# Nanobody substitutions against a bacterial SnoaL-like polyketide cyclase

A loop tyrosine was the most distinctive residue of this site on the target, a bacterial SnoaL-like polyketide cyclase. The site also took in a strand phenylalanine, a loop valine and a helical stretch with a leucine among polar side chains.

Target sequence: MNPKALATRSAREVLEDHLNLAKGWDFETDLARNFDPDIVLMTTYGLFRGVEGLRQKVRLLQEQLPEGEWTYHTIMVERHLGFLEWSGVGTNGARVEDGADSYLIEDGKIRAMTIHYTVLPGSPSED

Starting nanobody (VHH): QVQLVESGGGLVQAGGSLKVSCAASGRTVDLATFAWFRQAPGKEREFVSGILGTVVTHYADSVKGRFTISRDNTKNTVSLQMDSLKPEDTAVYYCAASRPWYPFGEREDDYTYWGQGTQVTVSS

Here is the predicted structure of the unmutated complex.
């Protein structure tokens, strides 16, 4: 899809594309198509800015829930705002049951996000 | 079950550099966070720097721009590179670690495991 066509997408089209790519862990495509290079992410685990901040946040999530499998429970879009409730499980058995994201989406790009989640451990490691 | 051992402390002139390291052993595979704290004579122990996973770092304001924390999971090692050292950096430096992910790991209560400390002395 060319850059002009991407910029004309509705907020819902952007959010749905992002969520589809996130399920497959296709971060580089997601980054190129869906994120503003000046993005700000305000999260439970810190504030992340720009492309490098986004890469750091994705890496953190991968460390918390390796090969995470996501389930999306609530998806809402009104005007320029998106809202997502989600859960996930990593191959290490760690889980998220309380995921909640919000999105500011303008001109075919995610400009800002808030992200909340708690990482619940898997079964206790044998001591 | 988890042991933390600091190394690399010593005496250094003001303006100099020193690297302290923390080796973790035992059941370390699921440690989520590490931090450095320090305690100067007559003062309470204070947060210096922390790392969540391997990429998200935090620093006390007094050390920002001068200290760099890093973590090498292949060697179960956390390091603190201290540059532009000042006499007020003189303290016993303690390594700490925890299993739970905490959003802000600046409190002593956020950490379960502690090393015995290594002395850093900065002379004028």
């Amino acid at each position: 899809m060319n850059p002009k066509a991407l910029a004309t997408r509705s907020a819902r089209e952007v959010l749905e594309d992002h969520l589809n790519l996130a399920k497959g862990w296709d971060f580089e495509t997601d980054l190129a198509r869906n994120f503003d290079p000046d993005i700000v992410l305000m999260t439970t685990y810190g504030l992340f800015r720009g492309v490098e901040g986004l890469r750091q946040k994705v890496r953190l999530l991968q460390e918390q829930l390796p090969e995470g499998e996501w389930t999306y429970h609530t998806i809402m879009v009104e005007r320029h705002l998106g809202f997502l409730e989600w859960s996930g499980v990593g191959t290490n058995g760690a889980r998220v049951e309380d995921g909640a994201d919000s999105y500011l989406i303008e001109d075919g790009k995610i400009r800002a996000m808030t992200i909340h989640y708690t990482v619940l451990p898997g079964s206790p490691s044998e001591d | 079950q988890v042991q933390l051992v600091e190394s690399g402390g010593g005496l250094v002139q003001a303006g100099g550099s020193l690297k302290v390291s923390c080796a973790a052993s035992g059941r370390t595979v699921d440690l989520a966070t590490f931090a450095w704290f320090r305690q100067a004579p007559g003062k309470e122990r204070e947060f210096v720097s922390g790392i969540l996973g391997t990429v998200v770092t935090h620093y006390a304001d007094s050390v920002k721009g001068r200290f760099t924390i890093s973590r090498d999971n292949t060697k179960n090692t956390v390091s603190l590179q201290m540059d532009s050292l000042k006499p007020e950096d003189t303290a016993v430096y303690y390594c700490a670690a925890s299993r739970p992910w905490y959003p802000f790991g600046e409190r002593e209560d956020d950490y379960t495991y502690w090393g015995q400390g290594t002395q850093v002395t900065v002379s004028s």

All structures and outcomes here were computed, and none was measured. Numbering runs sequentially along each chain, without an antibody scheme.

In the starting model, the binder's CDR2 lay against the target's Tyr45, Phe48 and the helix around Leu60. CDR3 reached that helix and the target's Thr44 and Val119, while the binder's Gln1 and Arg27 touched the target's C-terminal tail. Each variant was compared with its parent, the best design up to that point.

## 1. Val29 to Ser, Trp101 to His

Predicted affinity after Val29 to Ser and Trp101 to His stood far below the parent's. In CDR3, Trp101 had rested against the target's Leu60, Glu63, Gln64 and Val119, whereas Val29 in CDR1 had no consistent contact. The variant could not be placed reliably. The smaller, more polar histidine probably could not cover the same surface, although the substitutions were not tested separately.

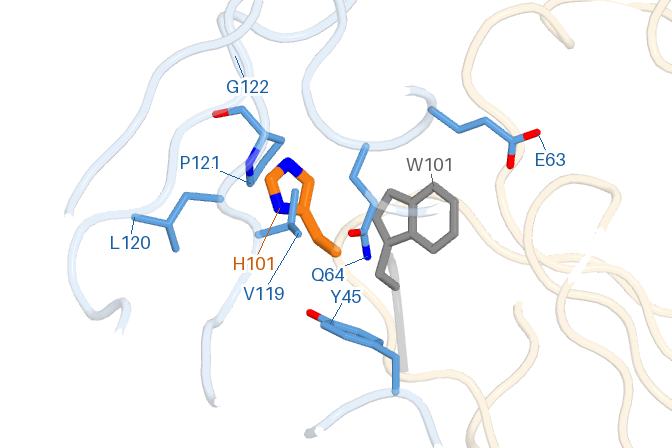
Trp101 to His is overlaid on the parent's pose, with the old side chain gray, the new one orange and target residues, including Tyr45, Glu63 and Val119, blue. Throughout, dashed lines are the polar contacts of just the one model drawn; the discussion ignores those that don't recur across predictions.

## 2. Val56 to Pro

Val56 to Pro yielded a much looser binder in the prediction. This CDR2 valine had touched the target's hydrophobic Phe48 and Leu60, and without it no dependable binding mode emerged. Proline is also nonpolar, so its constrained backbone and missing amide hydrogen may have been the problem.

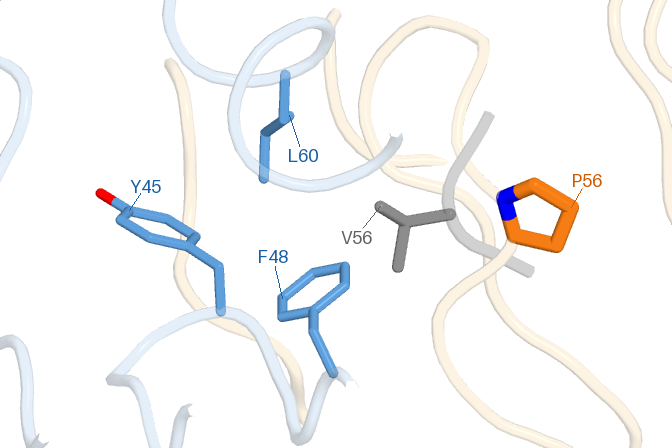
Val56 to Pro is shown with the target's Tyr45, Phe48 and Leu60.

## 3. Arg27 to Asn, Trp101 to Tyr

With Arg27 to Asn and Trp101 to Tyr, the nanobody ended up a far weaker predicted binder, its position uncertain. Arg27 in CDR1 had formed a salt bridge with the target's Asp127, which neutral asparagine cannot do. Tyrosine kept binder position 101 aromatic but offered less ring surface. Either loss could have been responsible.

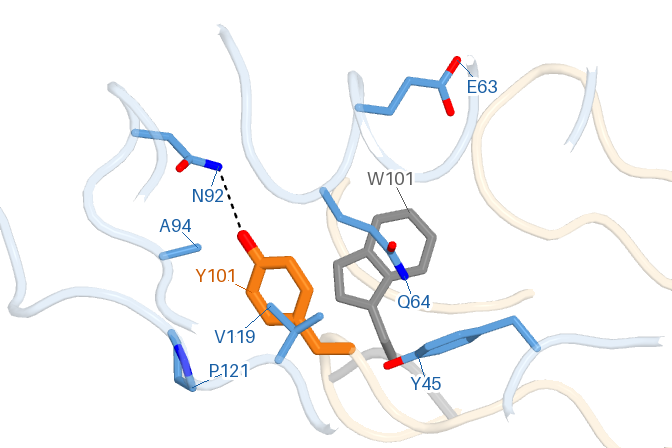
Trp101 to Tyr appears among target residues including Tyr45, Glu63, Gln64 and Val119.

## 4. Gly53 to Asp, Tyr102 to Phe

Computed affinity after Gly53 to Asp and Tyr102 to Phe fell far below the parent's, with no convincing complex. Gly53 in CDR2 had only grazed the target's Glu63, and Tyr102 in CDR3 had no stable contact. Aspartate plausibly added both crowding and like charge beside that glutamate, though the lost tyrosine hydroxyl could also have mattered.

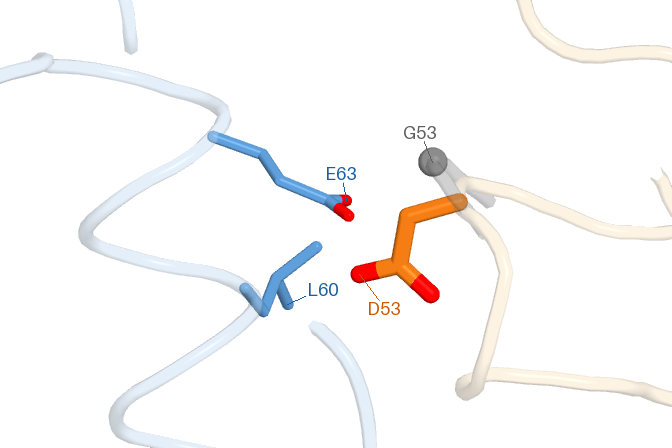
Gly53 to Asp is overlaid on the parent's pose beside the target's Leu60 and Glu63.

## 5. Phe104 to Gln

Phe104 to Gln produced a tighter predicted binder, which became the parent. Neither side chain at this CDR3 position touched the target consistently, so the contacts did not explain the gain. A polar residue may have suited the loop's shape or solvent exposure better.

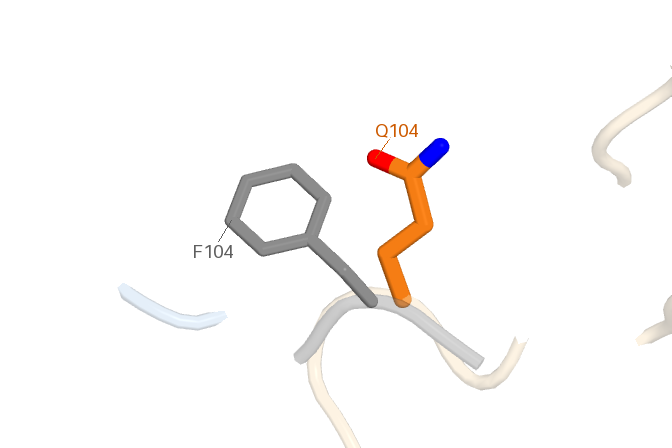
Phe104 to Gln is shown with no target residue near enough to draw.

## 6. Arg27 to Pro, Arg99 to Phe

Swapping Arg27 to Pro and Arg99 to Phe left a much weaker binder in the model. In the new parent, Arg27 lay against Glu126 in the target's tail, and Arg99 in CDR3 formed a salt bridge with that glutamate. The variant, which had no reliable placement, lost both positive charges facing this acidic stretch. Proline might also have distorted CDR1.

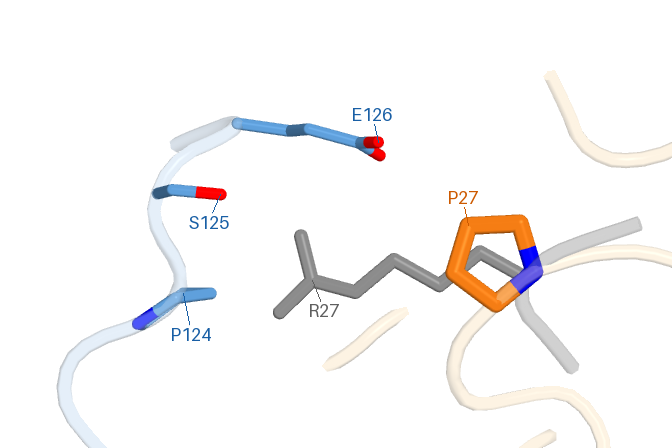
Arg27 to Pro is overlaid on the parent's pose near the target's Pro124, Ser125 and Glu126.

## 7. Arg99 to Ser

Expected affinity after Arg99 to Ser alone stood far below the parent's. Short, neutral serine could not keep the salt bridge to the target's Glu126, and the docking became uncertain. Replacing this arginine was therefore costly by itself, perhaps through lost charge pairing or lost support for CDR3.

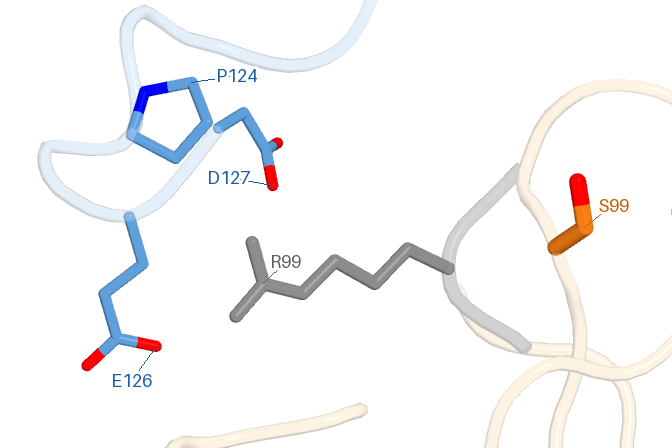
Arg99 to Ser is overlaid on the parent's pose near the target's Pro124, Glu126 and Asp127.

## 8. Val29 to Ser, Asp110 to Glu

Val29 to Ser and Asp110 to Glu yielded a tighter modelled binder, and both were carried forward. Neither position engaged the target steadily, before or after. Elsewhere, the binder's Pro103 gained contact with the target's Tyr45, while the binder's Val56 lost contact with the target's Leu60, suggesting that the loops had resettled. Serine's acceptance here also pointed to His101 as the likelier culprit in variant 1.

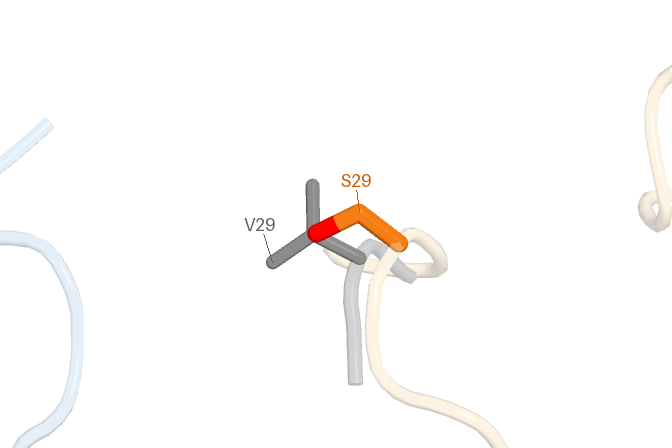
Val29 to Ser is shown with no target residue within drawing range.

## 9. Ala32 to Gly, Pro100 to Arg

With Ala32 to Gly and Pro100 to Arg, the design ended up a stronger predicted binder and became the parent. Pro100 in CDR3 had made no lasting contact, but arginine reached the target's Pro121. Its long side chain can lie along a proline ring, which may explain the gain. Position 32 in CDR1 made no steady contact either way, though an indirect contribution remained possible.

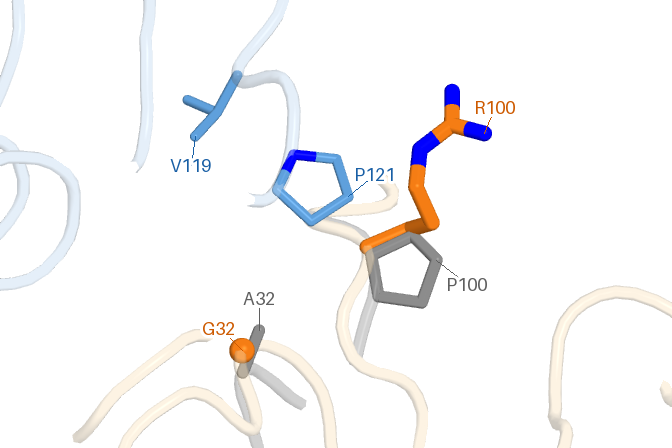
Pro100 to Arg and Ala32 to Gly are shown with the target's Val119 and Pro121.

## 10. Leu52 to Thr, Val55 to Ala

Predicted affinity after Leu52 to Thr and Val55 to Ala dropped far below the parent's. In CDR2, Leu52 had leaned on the target's Tyr45, and Val55 on the target's helical Gln56, Arg59 and Leu60. Both replacements removed nonpolar surface, a likely reason that no trustworthy complex emerged.

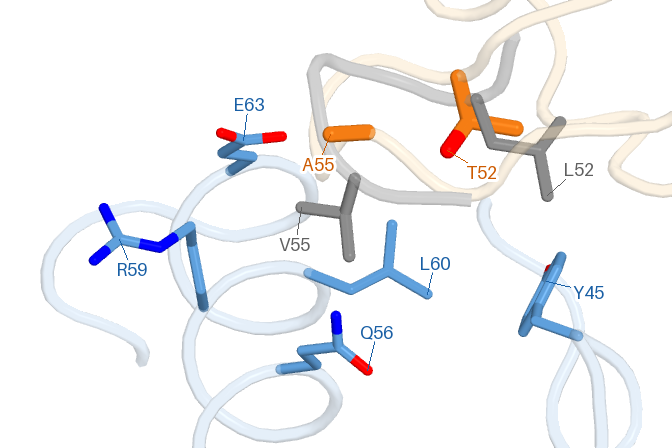
Val55 to Ala and Leu52 to Thr are overlaid on the parent's pose by the target's Tyr45, Gln56, Arg59 and Leu60.

## 11. Gly53 to Glu

Gly53 to Glu, applied alone, gave a far looser computed binder with no settled pose. It put an acidic side chain where glycine had just brushed the target's Glu63. Repulsion was plausible, as with aspartate, but so were a lack of room and a backbone turn that needed glycine.

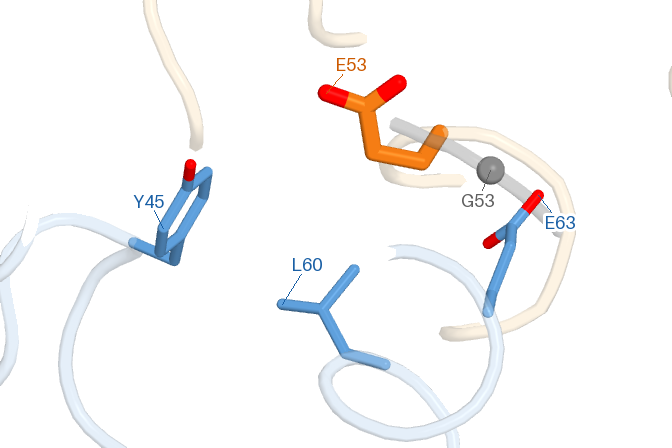
Gly53 to Glu appears with the target's Tyr45, Leu60 and Glu63.

## 12. Val55 to Ser, Pro103 to Arg

Swapping Val55 to Ser and Pro103 to Arg made predicted binding much weaker. Ser55 traded valine's packing along the helix for a backbone hydrogen bond with the target's Gln56, which the binder's Val56 now touched too. In CDR3, Arg103 met the target's Tyr45 and Gly46, where proline had met Thr44 and Tyr45. The binder's Arg100 also left the target's Pro121. The new contacts apparently did not make up for the lost nonpolar fit.

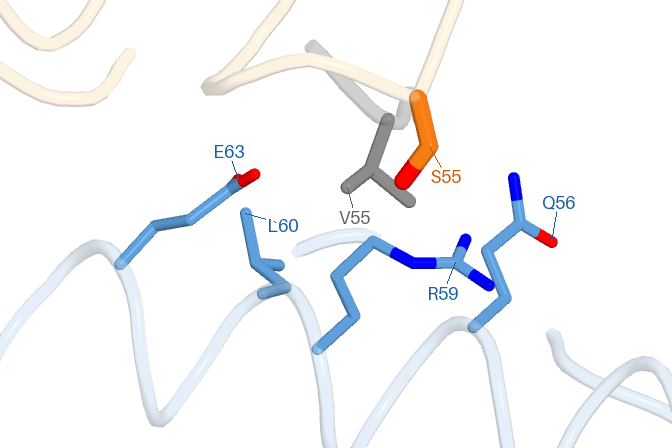
Val55 to Ser is shown with the target's Gln56, Arg59, Leu60 and Glu63.

## 13. Ser29 to Ala, Glu106 to Pro

Modelled affinity after Ser29 to Ala and Glu106 to Pro stood below the parent's. Neither position had a regular target contact in either design, yet the binder's Arg100 lost the target's Pro121. Proline may have reshaped CDR3, but its effect could not be separated from the alanine's.

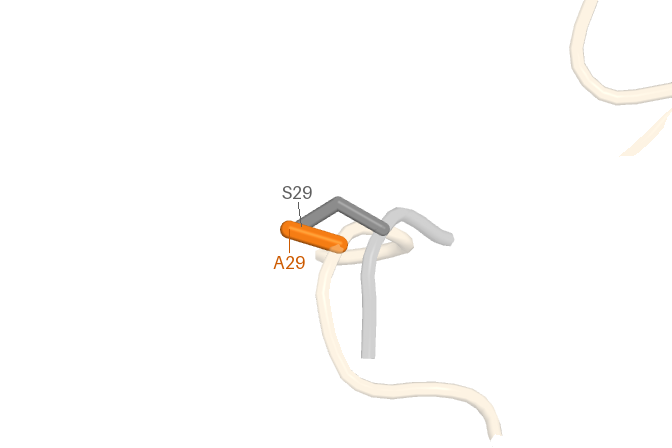
Ser29 to Ala is shown with no target residue close enough to include.

## 14. Gly53 to Ala, Arg100 to Val

Gly53 to Ala and Arg100 to Val yielded a far looser predicted binder. Ala53 pressed against the target's Glu63, while the shorter Val100 no longer held the target's Pro121. The binder's Leu52 gained the target's Leu60, but in CDR3, Trp101 lost the target's Leu60 and Glu63, and Pro103 lost the target's Thr44. Even a methyl group at position 53 may have shifted the interface, although Val100 could have shared the blame.

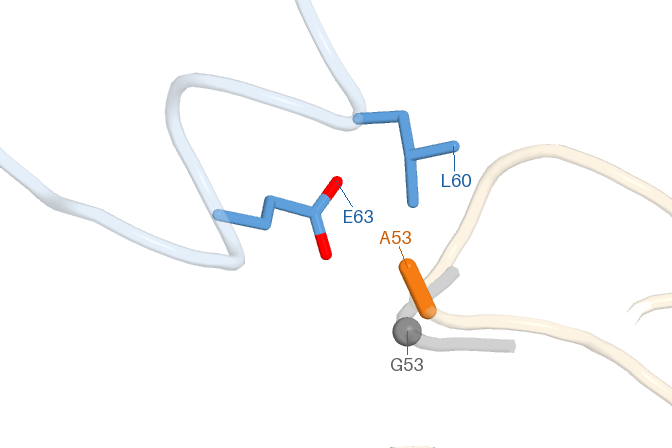
Gly53 to Ala appears beside the target's Leu60 and Glu63.

## 15. Leu52 to Val, Pro103 to Leu

With Leu52 to Val and Pro103 to Leu, the nanobody ended up a much weaker binder in the prediction. Both new residues still touched the target's Tyr45, but Leu103 lacked proline's contact with the target's Thr44, and the binder's Arg100 came away from the target's Pro121. Since both replacements were hydrophobic, side-chain shape or loop rigidity probably mattered too.

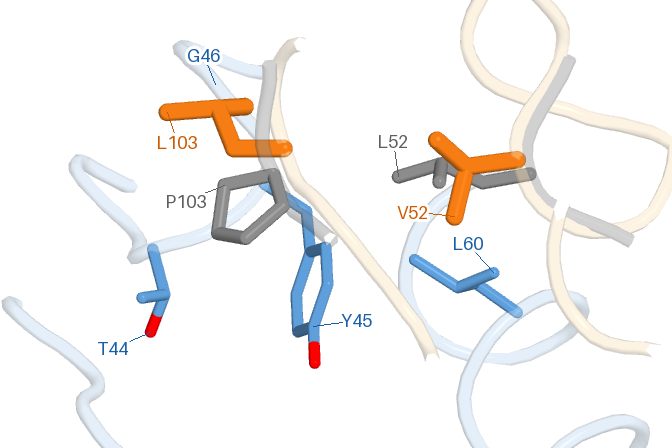
Pro103 to Leu and Leu52 to Val are shown with the target's Thr44, Tyr45, Gly46 and Leu60.

## The best design and what this target wants

Variant 9 was the best overall, with a confidently modelled interface and far better predicted binding than the start. It carried Val29 to Ser, Ala32 to Gly, Pro100 to Arg, Phe104 to Gln and Asp110 to Glu.

Final sequence: QVQLVESGGGLVQAGGSLKVSCAASGRTSDLGTFAWFRQAPGKEREFVSGILGTVVTHYADSVKGRFTISRDNTKNTVSLQMDSLKPEDTAVYYCAASRRWYPQGEREDEYTYWGQGTQVTVSS

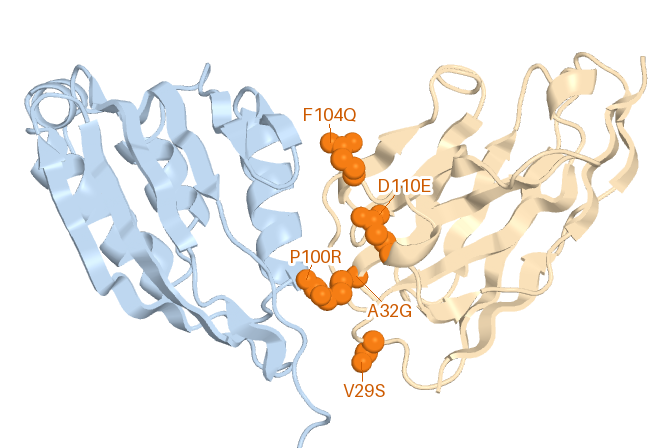
The final complex shows the target in pale blue and the binder in pale orange, with side chains that differ from the start as orange spheres.

The predictions favored a closely fitted, largely nonpolar core. Binder position 101 did best with tryptophan, whose broad ring spanned the target's Tyr45, Leu60, Glu63, Gln64 and Val119. The binder's Leu52 and Pro103 also met that tyrosine, its Val55 covered the helix, and its Val56 lay on the target's Phe48. The binder's Thr54, never varied, hydrogen-bonded to the target's Glu63.

Around that core, the predictions favored glycine at binder position 53, a long arginine at 100 and arginine at 99, although the salt bridge from 99 to the tail was not among the final contacts. They argued against shrinking the core side chains, adding bulk or negative charge at 53, or placing proline at 56. Every predicted gain came from changing positions that had no steady target contact, while leaving the core residues in place.